Target, a GIY-YIG endonuclease from Caudoviricetes: MSLGPTQAHERIDELGLLDASRNPGTYALQVAAPDGVEAVQRQYLTAKGHPLDDGMAERLAACDTVLYVGRSGDVYDRIMDHVDGEVRRASLLEAFDPVDVRGVWPDDDNTDVAERRRAQALAGPATAVWSDGTVF

Starting design, an 83-residue minibinder: QLSRAMRRVLRSYRRFMQMQMSRFLRKLRAIQQADDDDDDDDDERARRARRRAVARLMRRAYRNYLHQRQHFLRKLRAARAQQ

This is the structural model for those sequences.
């Protein structure tokens, strides 16, 4: 089931980060991706009008967990924009619904370097991470 | 009579609504602070676009409020049933 504003708020509260998330930092949302490369490509193509890189689609389909990592000057506000559905989203979130707030890192800088480092730290054999159009 | 669990739900709801109000006001200010051009046909088109953006923001805020209210009422009833 798709993550909504109340659920996202509650997840950030459970993490103990409501106040801290009103600051710059990075965050991770878990998204729902379908099984199989063909389904991933079809869903992405439908949402974006062009296919994903084949390697990226294979990575997203192979992993049990798919995360979106982003950065913001106000992390709470940015997460709410993503789950609200009325604000322009990142390409991955246009194609695949967020289903959980996996983490918030208020100690990270609001920079591309910090976002990439966070994405790389979260990526693993079973976890694909999307950051700024790259899949780790 | 309010249980501890019910008080937690109410506190959570209050915090959520305060934070959503802050977001709403920020978005409203951003729409109203969009660049202004000189008076002409493009200016009137821009004013209409801003009015439509405000109306859309208001409708979504109200719909979200109704959903959010029902979500918290359900949680409150569940907390009460546990006392």
């Amino acid at each position: 089931m798709s993550l909504g504003p109340t659920q996202a708020h509650e997840r950030i509260d459970e993490l103990g980060l409501l106040d801290a998330s009103r600051n710059p930092g990075t965050y991770a949302l878990q998204v729902a991706a379908p099984d199989g490369v063909e389904a991933v490509q079809r869903q992405y193509l439908t949402a974006k009008g062009h296919p994903l890189d084949d390697g990226m689609a294979e990575r997203l389909a192979a992993c049990d967990t798919v995360l979106y990592v982003g950065r913001s000057g106000d992390v709470y506000d940015r997460i709410m924009d993503h789950v609200d559905g009325e604000v322009r989203r990142a390409s991955l979130l246009e194609a695949f619904d967020p289903v959980d707030v996996r983490g918030v890192w208020p100690d990270d800088d609001n920079t591309d370097v910090a976002e990439r480092r966070r994405a790389q730290a979260l990526a693993g054999p079973a976890t694909a991470v999307w950051s700024d159009g790259t899949v780790f | 009579q309010l249980s501890r669990a019910m008080r937690r739900v109410l506190r959570s709801y209050r915090r959520f609504m305060q934070m959503q109000m802050s977001r709403f006001l920020r978005k409203l200010r951003a729409i109203q602070q969009a660049d202004d051009d000189d008076d002409d046909d493009d200016d009137e088109r821009a004013r209409r676009a801003r009015r439509r953006a405000v109306a859309r923001l208001m409708r979504r805020a109200y719909r979200n409020y109704l959903h959010q209210r029902q979500h918290f009422l359900r949680k409150l009833r569940a907390a009460r049933a546990q006392q």

The site on the target was mostly helical and rich in acidic residues. One stretch contributed P5, T6, H9, E10, D13, E14, L18, D19 and R22, and another contributed Y76, D77, M80, D81 and D84, with E86 in a loop beyond. The binder faced it with two helices, making contact between positions 15 and 27 on the first and between 60 and 75 on the second. All structures and binding effects described here were computed, and none was measured.

## Mutant 1: R23K+R60F

R23K+R60F was predicted to destabilize the complex severely relative to the starting design. Binder R23 had lain against target Y76, D77 and M80 and formed salt bridges with D77 and D81, while binder R60 had paired with target D84 and E86. The mutant could not be placed reliably, so its contacts were unknown. Lysine kept a positive charge and phenylalanine removed one beside two acids, but their effects could not be separated.

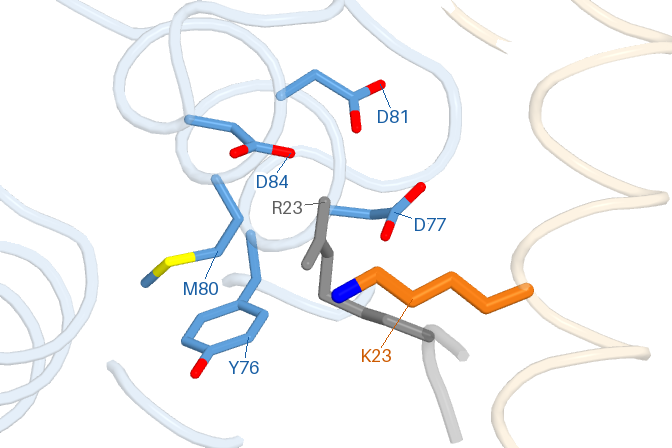
R23K with target Y76, D77, M80, D81 and D84, showing the old side chain in gray, the new one in orange and target residues in blue. These views use one predicted model apiece and draw its polar contacts as dashes; the text follows the consensus of the predictions, so the two can differ.

## Mutant 2: R23Y

R23Y was predicted to stabilize the complex and became the running best. The tyrosine gave up both of arginine's salt bridges and its contact with target Y76, but still rested on D77 and M80 and made a hydrogen bond to D81. A rigid ring with a polar tip may suit this patch, where a methionine sits among acids. Other contacts shifted too: binder M19 reached target H9, and binder R63 took over from R60 in the salt bridge to target E86.

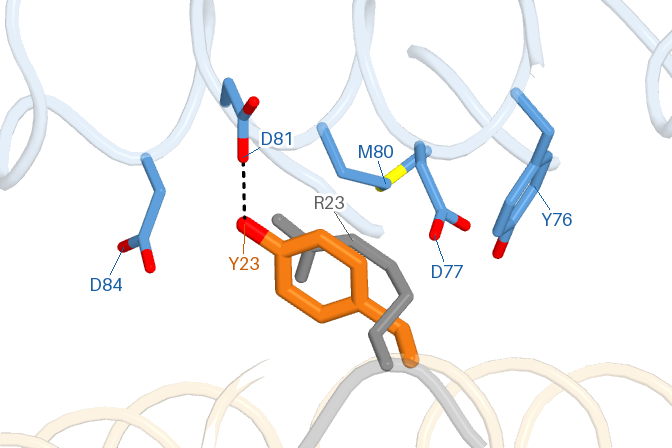
R23Y beside target Y76, D77, M80, D81 and D84.

## Mutant 3: R63K

With R63K, predicted stability was essentially unchanged, and the mutation was not kept. On the binder's second helix, R63 had formed salt bridges with target D84 and E86, whereas lysine made no persistent contact. Those particular bridges appeared dispensable.

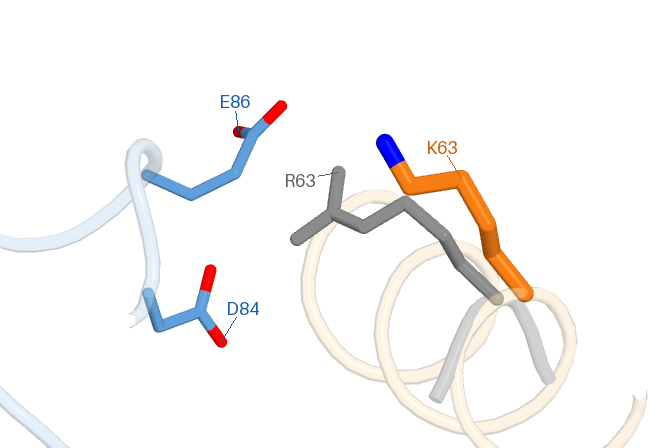
R63K with target D84 and E86.

## Mutant 4: R63L

R63L was predicted to destabilize the complex, so arginine stayed. Like lysine, leucine lost the bridges to target D84 and E86, although binder R56 and R60 gained contacts with those residues. Since lysine had been tolerated, a positive charge near this acidic patch may have helped even without a fixed partner.

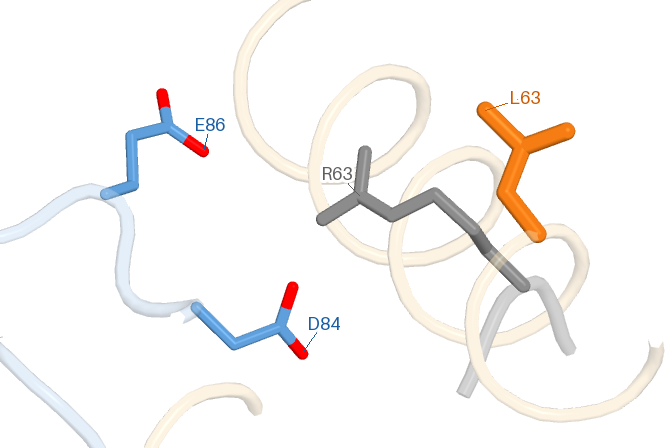
R63L with target D84 and E86.

## Mutant 5: F16N+R60H+K75Y

A large predicted destabilization ruled out F16N+R60H+K75Y. In the running best, binder F16 had packed against target T6 and H9, while binder R60 and K75 had formed salt bridges with target D84 and E10, respectively. No dependable model of the new complex emerged. Losing two positive charges and an aromatic contact could account for the result, with no single mutation identifiable as the cause.

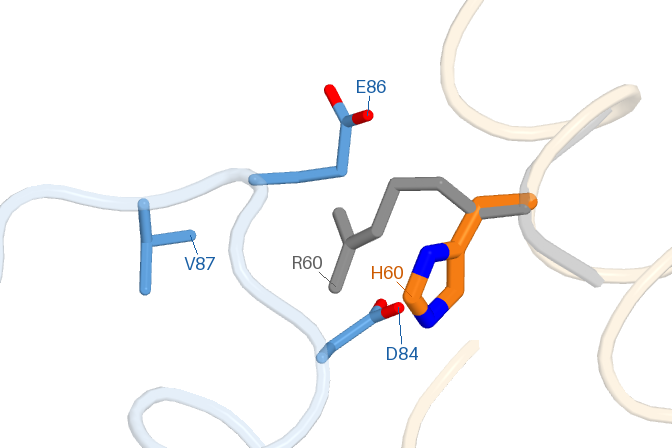
R60H laid onto the earlier design's pose, with target D84, E86 and V87.

## Mutant 6: S12H+Y23N

S12H+Y23N was predicted to destabilize the complex greatly and was dropped. Binder S12 had only grazed target D13, whereas binder Y23 had engaged target D77, M80 and D81. The mutant's placement was uncertain. Asparagine may have been too short to replace the tyrosine, though the histidine could also have contributed.

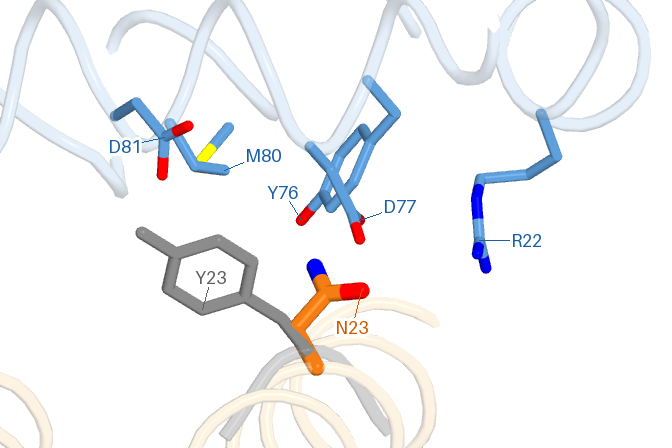
Y23N laid onto the earlier design's pose, with target R22, Y76, D77, M80 and D81.

## Mutant 7: S12R+F16H+H67D

Together, S12R+F16H+H67D were predicted to stabilize the complex, and all three joined R23Y in the running best. Where serine had scarcely reached the target, binder R12 formed salt bridges with target E10 and D13. Binder H16 preserved phenylalanine's packing against target T6 and H9, adding packing and a hydrogen bond to E10. On the second helix, binder H67 had touched target T6 and hydrogen-bonded to Q7, and its replacement hydrogen-bonded to T6.

A long, positive side chain reaching two acids was a plausible source of the gain, but none of the three mutations was tested alone.

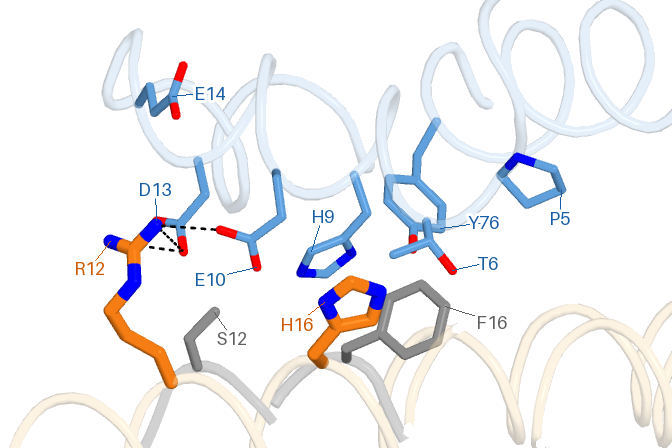
F16H and S12R with target P5, T6, H9, E10, D13, E14 and Y76.

## Mutant 8: R7Q+Q20M

R7Q+Q20M made little difference to predicted stability and was not carried forward. Binder position 7 had no lasting target contact with either residue. At position 20, methionine exchanged glutamine's hydrogen bond to target Y76 for packing against Y76 and M80. The new nonpolar contacts may have roughly offset what was lost.

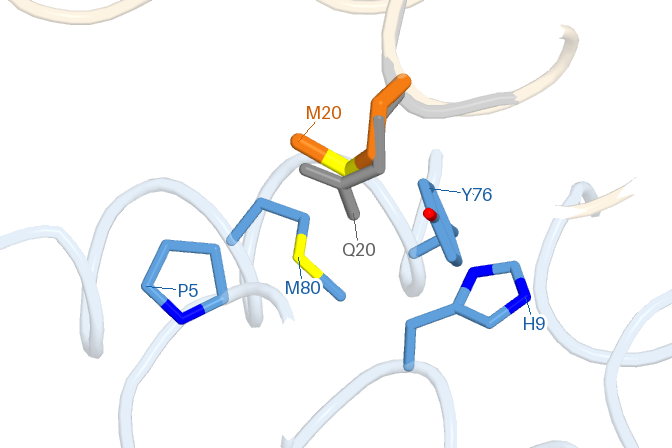
Q20M with target P5, H9, Y76 and M80.

## Mutant 9: S22G+H71M

Predicted to stabilize the complex, S22G+H71M became the new running best. Binder position 22 made no regular contact before or after, and binder M71 lay against target T6 and E10 just as histidine had. These direct contacts did not explain the gain.

The surroundings hinted at a small adjustment in fit. Binder Q20 gained contact with target P5, binder R56 paired with target E86, and binder N64 hydrogen-bonded to the backbone of target T6. Meanwhile, binder H16 let go of target E10.

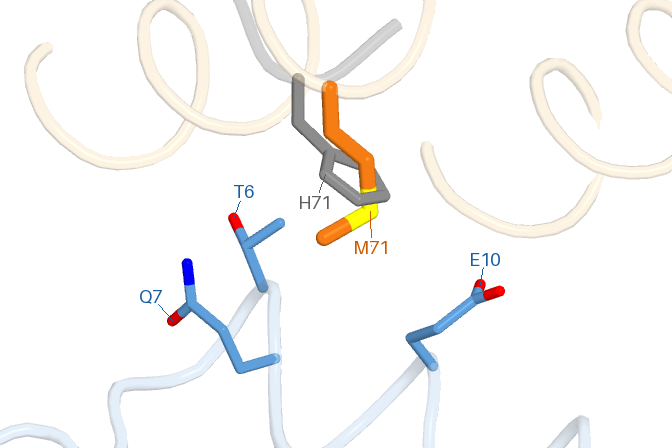
H71M beside target T6, Q7 and E10.

## Mutant 10: Y23R+R26K+Q68G

Y23R+R26K+Q68G was predicted to destabilize the complex and was set aside. The restored binder R23 touched target M80 and formed salt bridges with D81 and D84, but lacked tyrosine's packing against D77 and D81 and its hydrogen bond to the D81 backbone. Binder K26 retained the bridge to target D77. At binder position 68, side-chain packing against target T6 gave way to a backbone hydrogen bond.

The result agreed with the earlier preference for tyrosine at 23, although glycine could also have weakened the second helix.

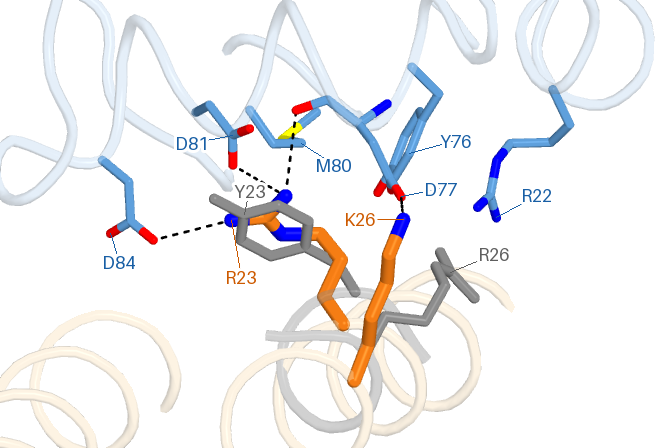
Y23R and R26K with target R22, Y76, D77, M80, D81 and D84.

## Mutant 11: R26E+K75R

For R26E+K75R, the prediction was a strongly destabilized complex, and the running best stood. Binder R26 had paired with target D77 while sitting near the similarly charged target R22, and binder K75 had paired with target E10. No trustworthy binding arrangement was found for the mutant. K75R conserved its charge, so repulsion between the new glutamate and target D77 seemed the likelier cause, though it was not isolated.

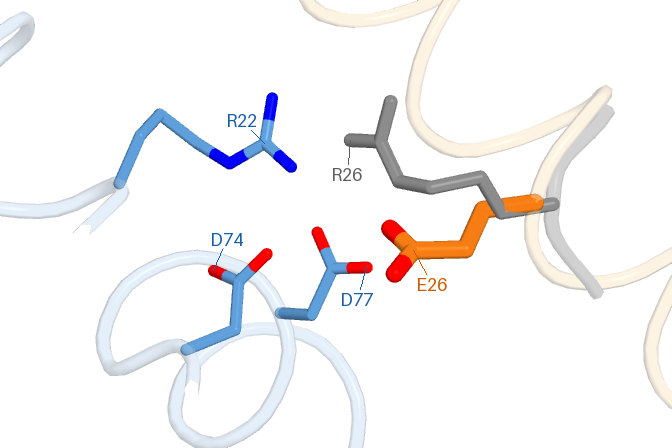
R26E laid onto the earlier design's pose, with target R22, D74 and D77.

## Mutant 12: Y13F+Q20M

Y13F+Q20M was predicted to destabilize the complex and was not kept. Neither ring at binder position 13 held a target contact. Binder Q20 had touched target P5 and hydrogen-bonded to Y76, while methionine packed against P5, H9 and M80 without that bond. Binder D67 also lost its packing against target T6.

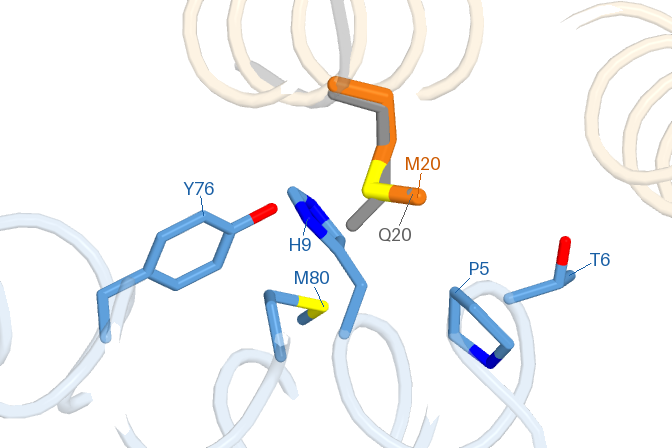
Q20M with target P5, T6, H9, Y76 and M80.

## Mutant 13: Y13F

On its own, Y13F left predicted stability about where it was, and tyrosine remained. Again, neither residue engaged the target. This pointed to Q20M as the likely liability in the previous mutant. Because Q20M had been tolerated alongside R7Q in an earlier design, its cost seemed to depend on the surrounding sequence.

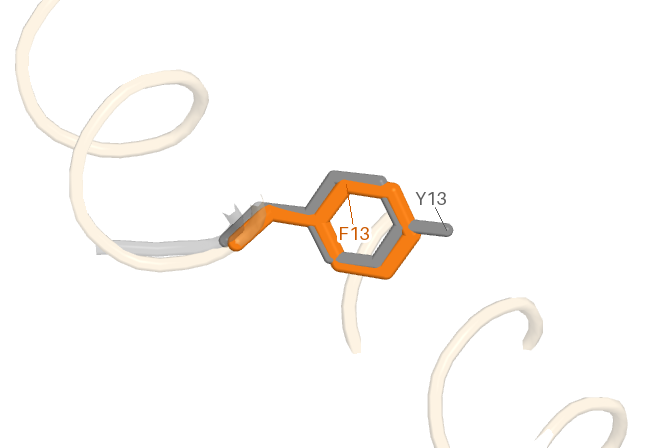
Y13F, with no target residue close enough to be drawn.

## Mutant 14: F24L+R26Q

The pair F24L+R26Q was predicted to destabilize the complex and was discarded. Binder F24 had brushed target D84, and leucine made no consistent contact. Binder Q26 only skimmed target D77, where arginine had formed a salt bridge. Losing that charge pair may have mattered, but so may the lost hydrogen bonds between binder N64 and target T6.

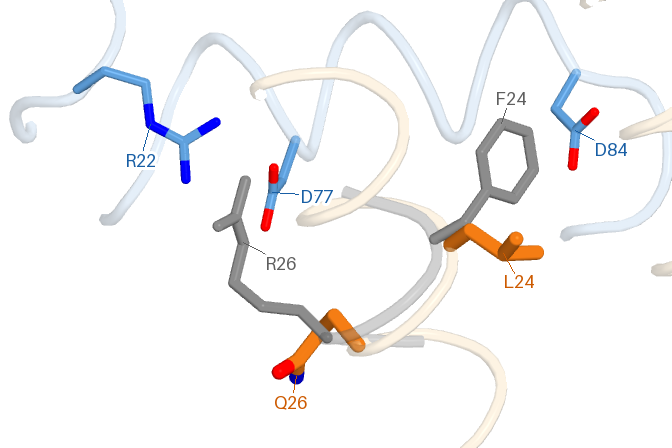
R26Q and F24L with target R22, D77 and D84.

## Mutant 15: Y65H+R77E

Y65H+R77E was predicted neither to stabilize nor to destabilize the complex appreciably, leaving the running best in place. Both positions lay on the binder's second helix without sustained target contacts before or after, which probably explained why even a charge reversal was tolerated.

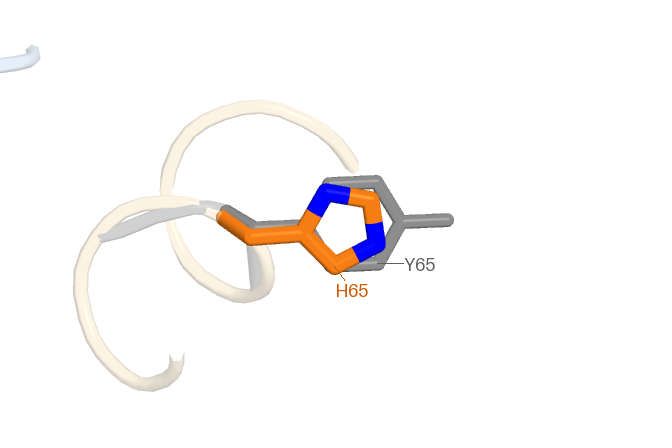
Y65H, with no target residue near enough to be shown.

## Mutant 16: R12N+Q20E+R60Y

R12N+Q20E+R60Y was predicted to destabilize the complex sharply and was rejected. Binder R12 had bridged target E10 and D13, binder R60 had bridged target D84 and E86, and binder Q20 had contacted target P5 and Y76. The new contacts could not be modelled with confidence. Removing two positive charges while adding a negative one probably made a poor match for this acidic surface.

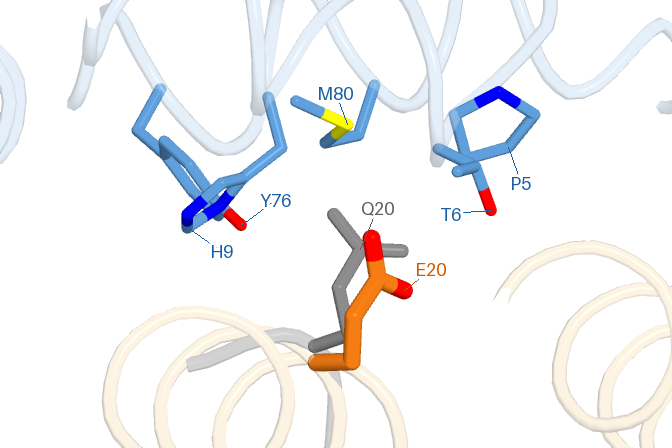
Q20E laid onto the earlier design's pose, with target P5, T6, H9, Y76 and M80.

## The resulting design

Best design overall: QLSRAMRRVLRRYRRHMQMQMGYFLRKLRAIQQADDDDDDDDDERARRARRRAVARLMRRAYRNYLDQRQMFLRKLRAARAQQ

It carried S12R+F16H+S22G+R23Y+H67D+H71M and was predicted to form a far more stable complex than the starting design, with a confidently modelled interface.

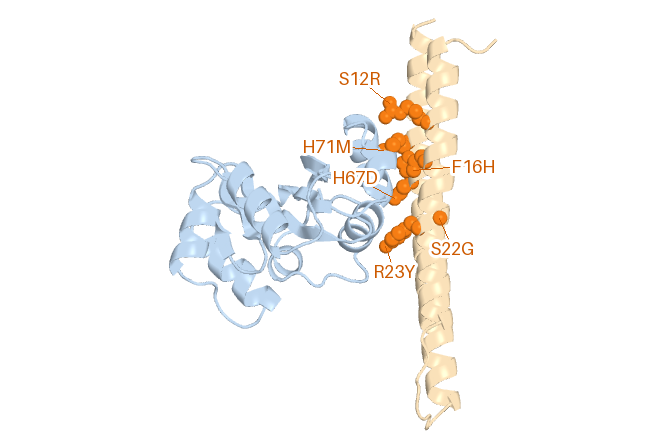
The whole final complex, with the target in pale blue, the binder in pale orange and side chains that differ from the start as orange spheres.

The predictions favored positive side chains facing the target's acids. Binder R12 and K75 met target E10, with R12 also reaching target D13. Binder R15, R26 and K27 paired with target D19, D77 and D81, respectively, and binder R56 and R60 covered the patch around target D84 and E86. At binder position 63, either arginine or lysine fared better than leucine.

Among those charges, the clearest preference was for tyrosine at binder position 23, packing against target M80 and hydrogen-bonding to D81. The favored design also placed nonpolar M19 against target H9, L18, R22 and Y76, and polar Q20 within hydrogen-bonding reach of target Y76. Binder H16, N64, D67, Q68 and M71 surrounded target T6 with packing and hydrogen bonds, though their individual contributions remained unresolved.

The changes to avoid, judging mostly from combined mutations, were replacing R60, neutralizing or reversing the charge at 26, giving up the ring at 23, and putting methionine or glutamate at 20 in the final binder.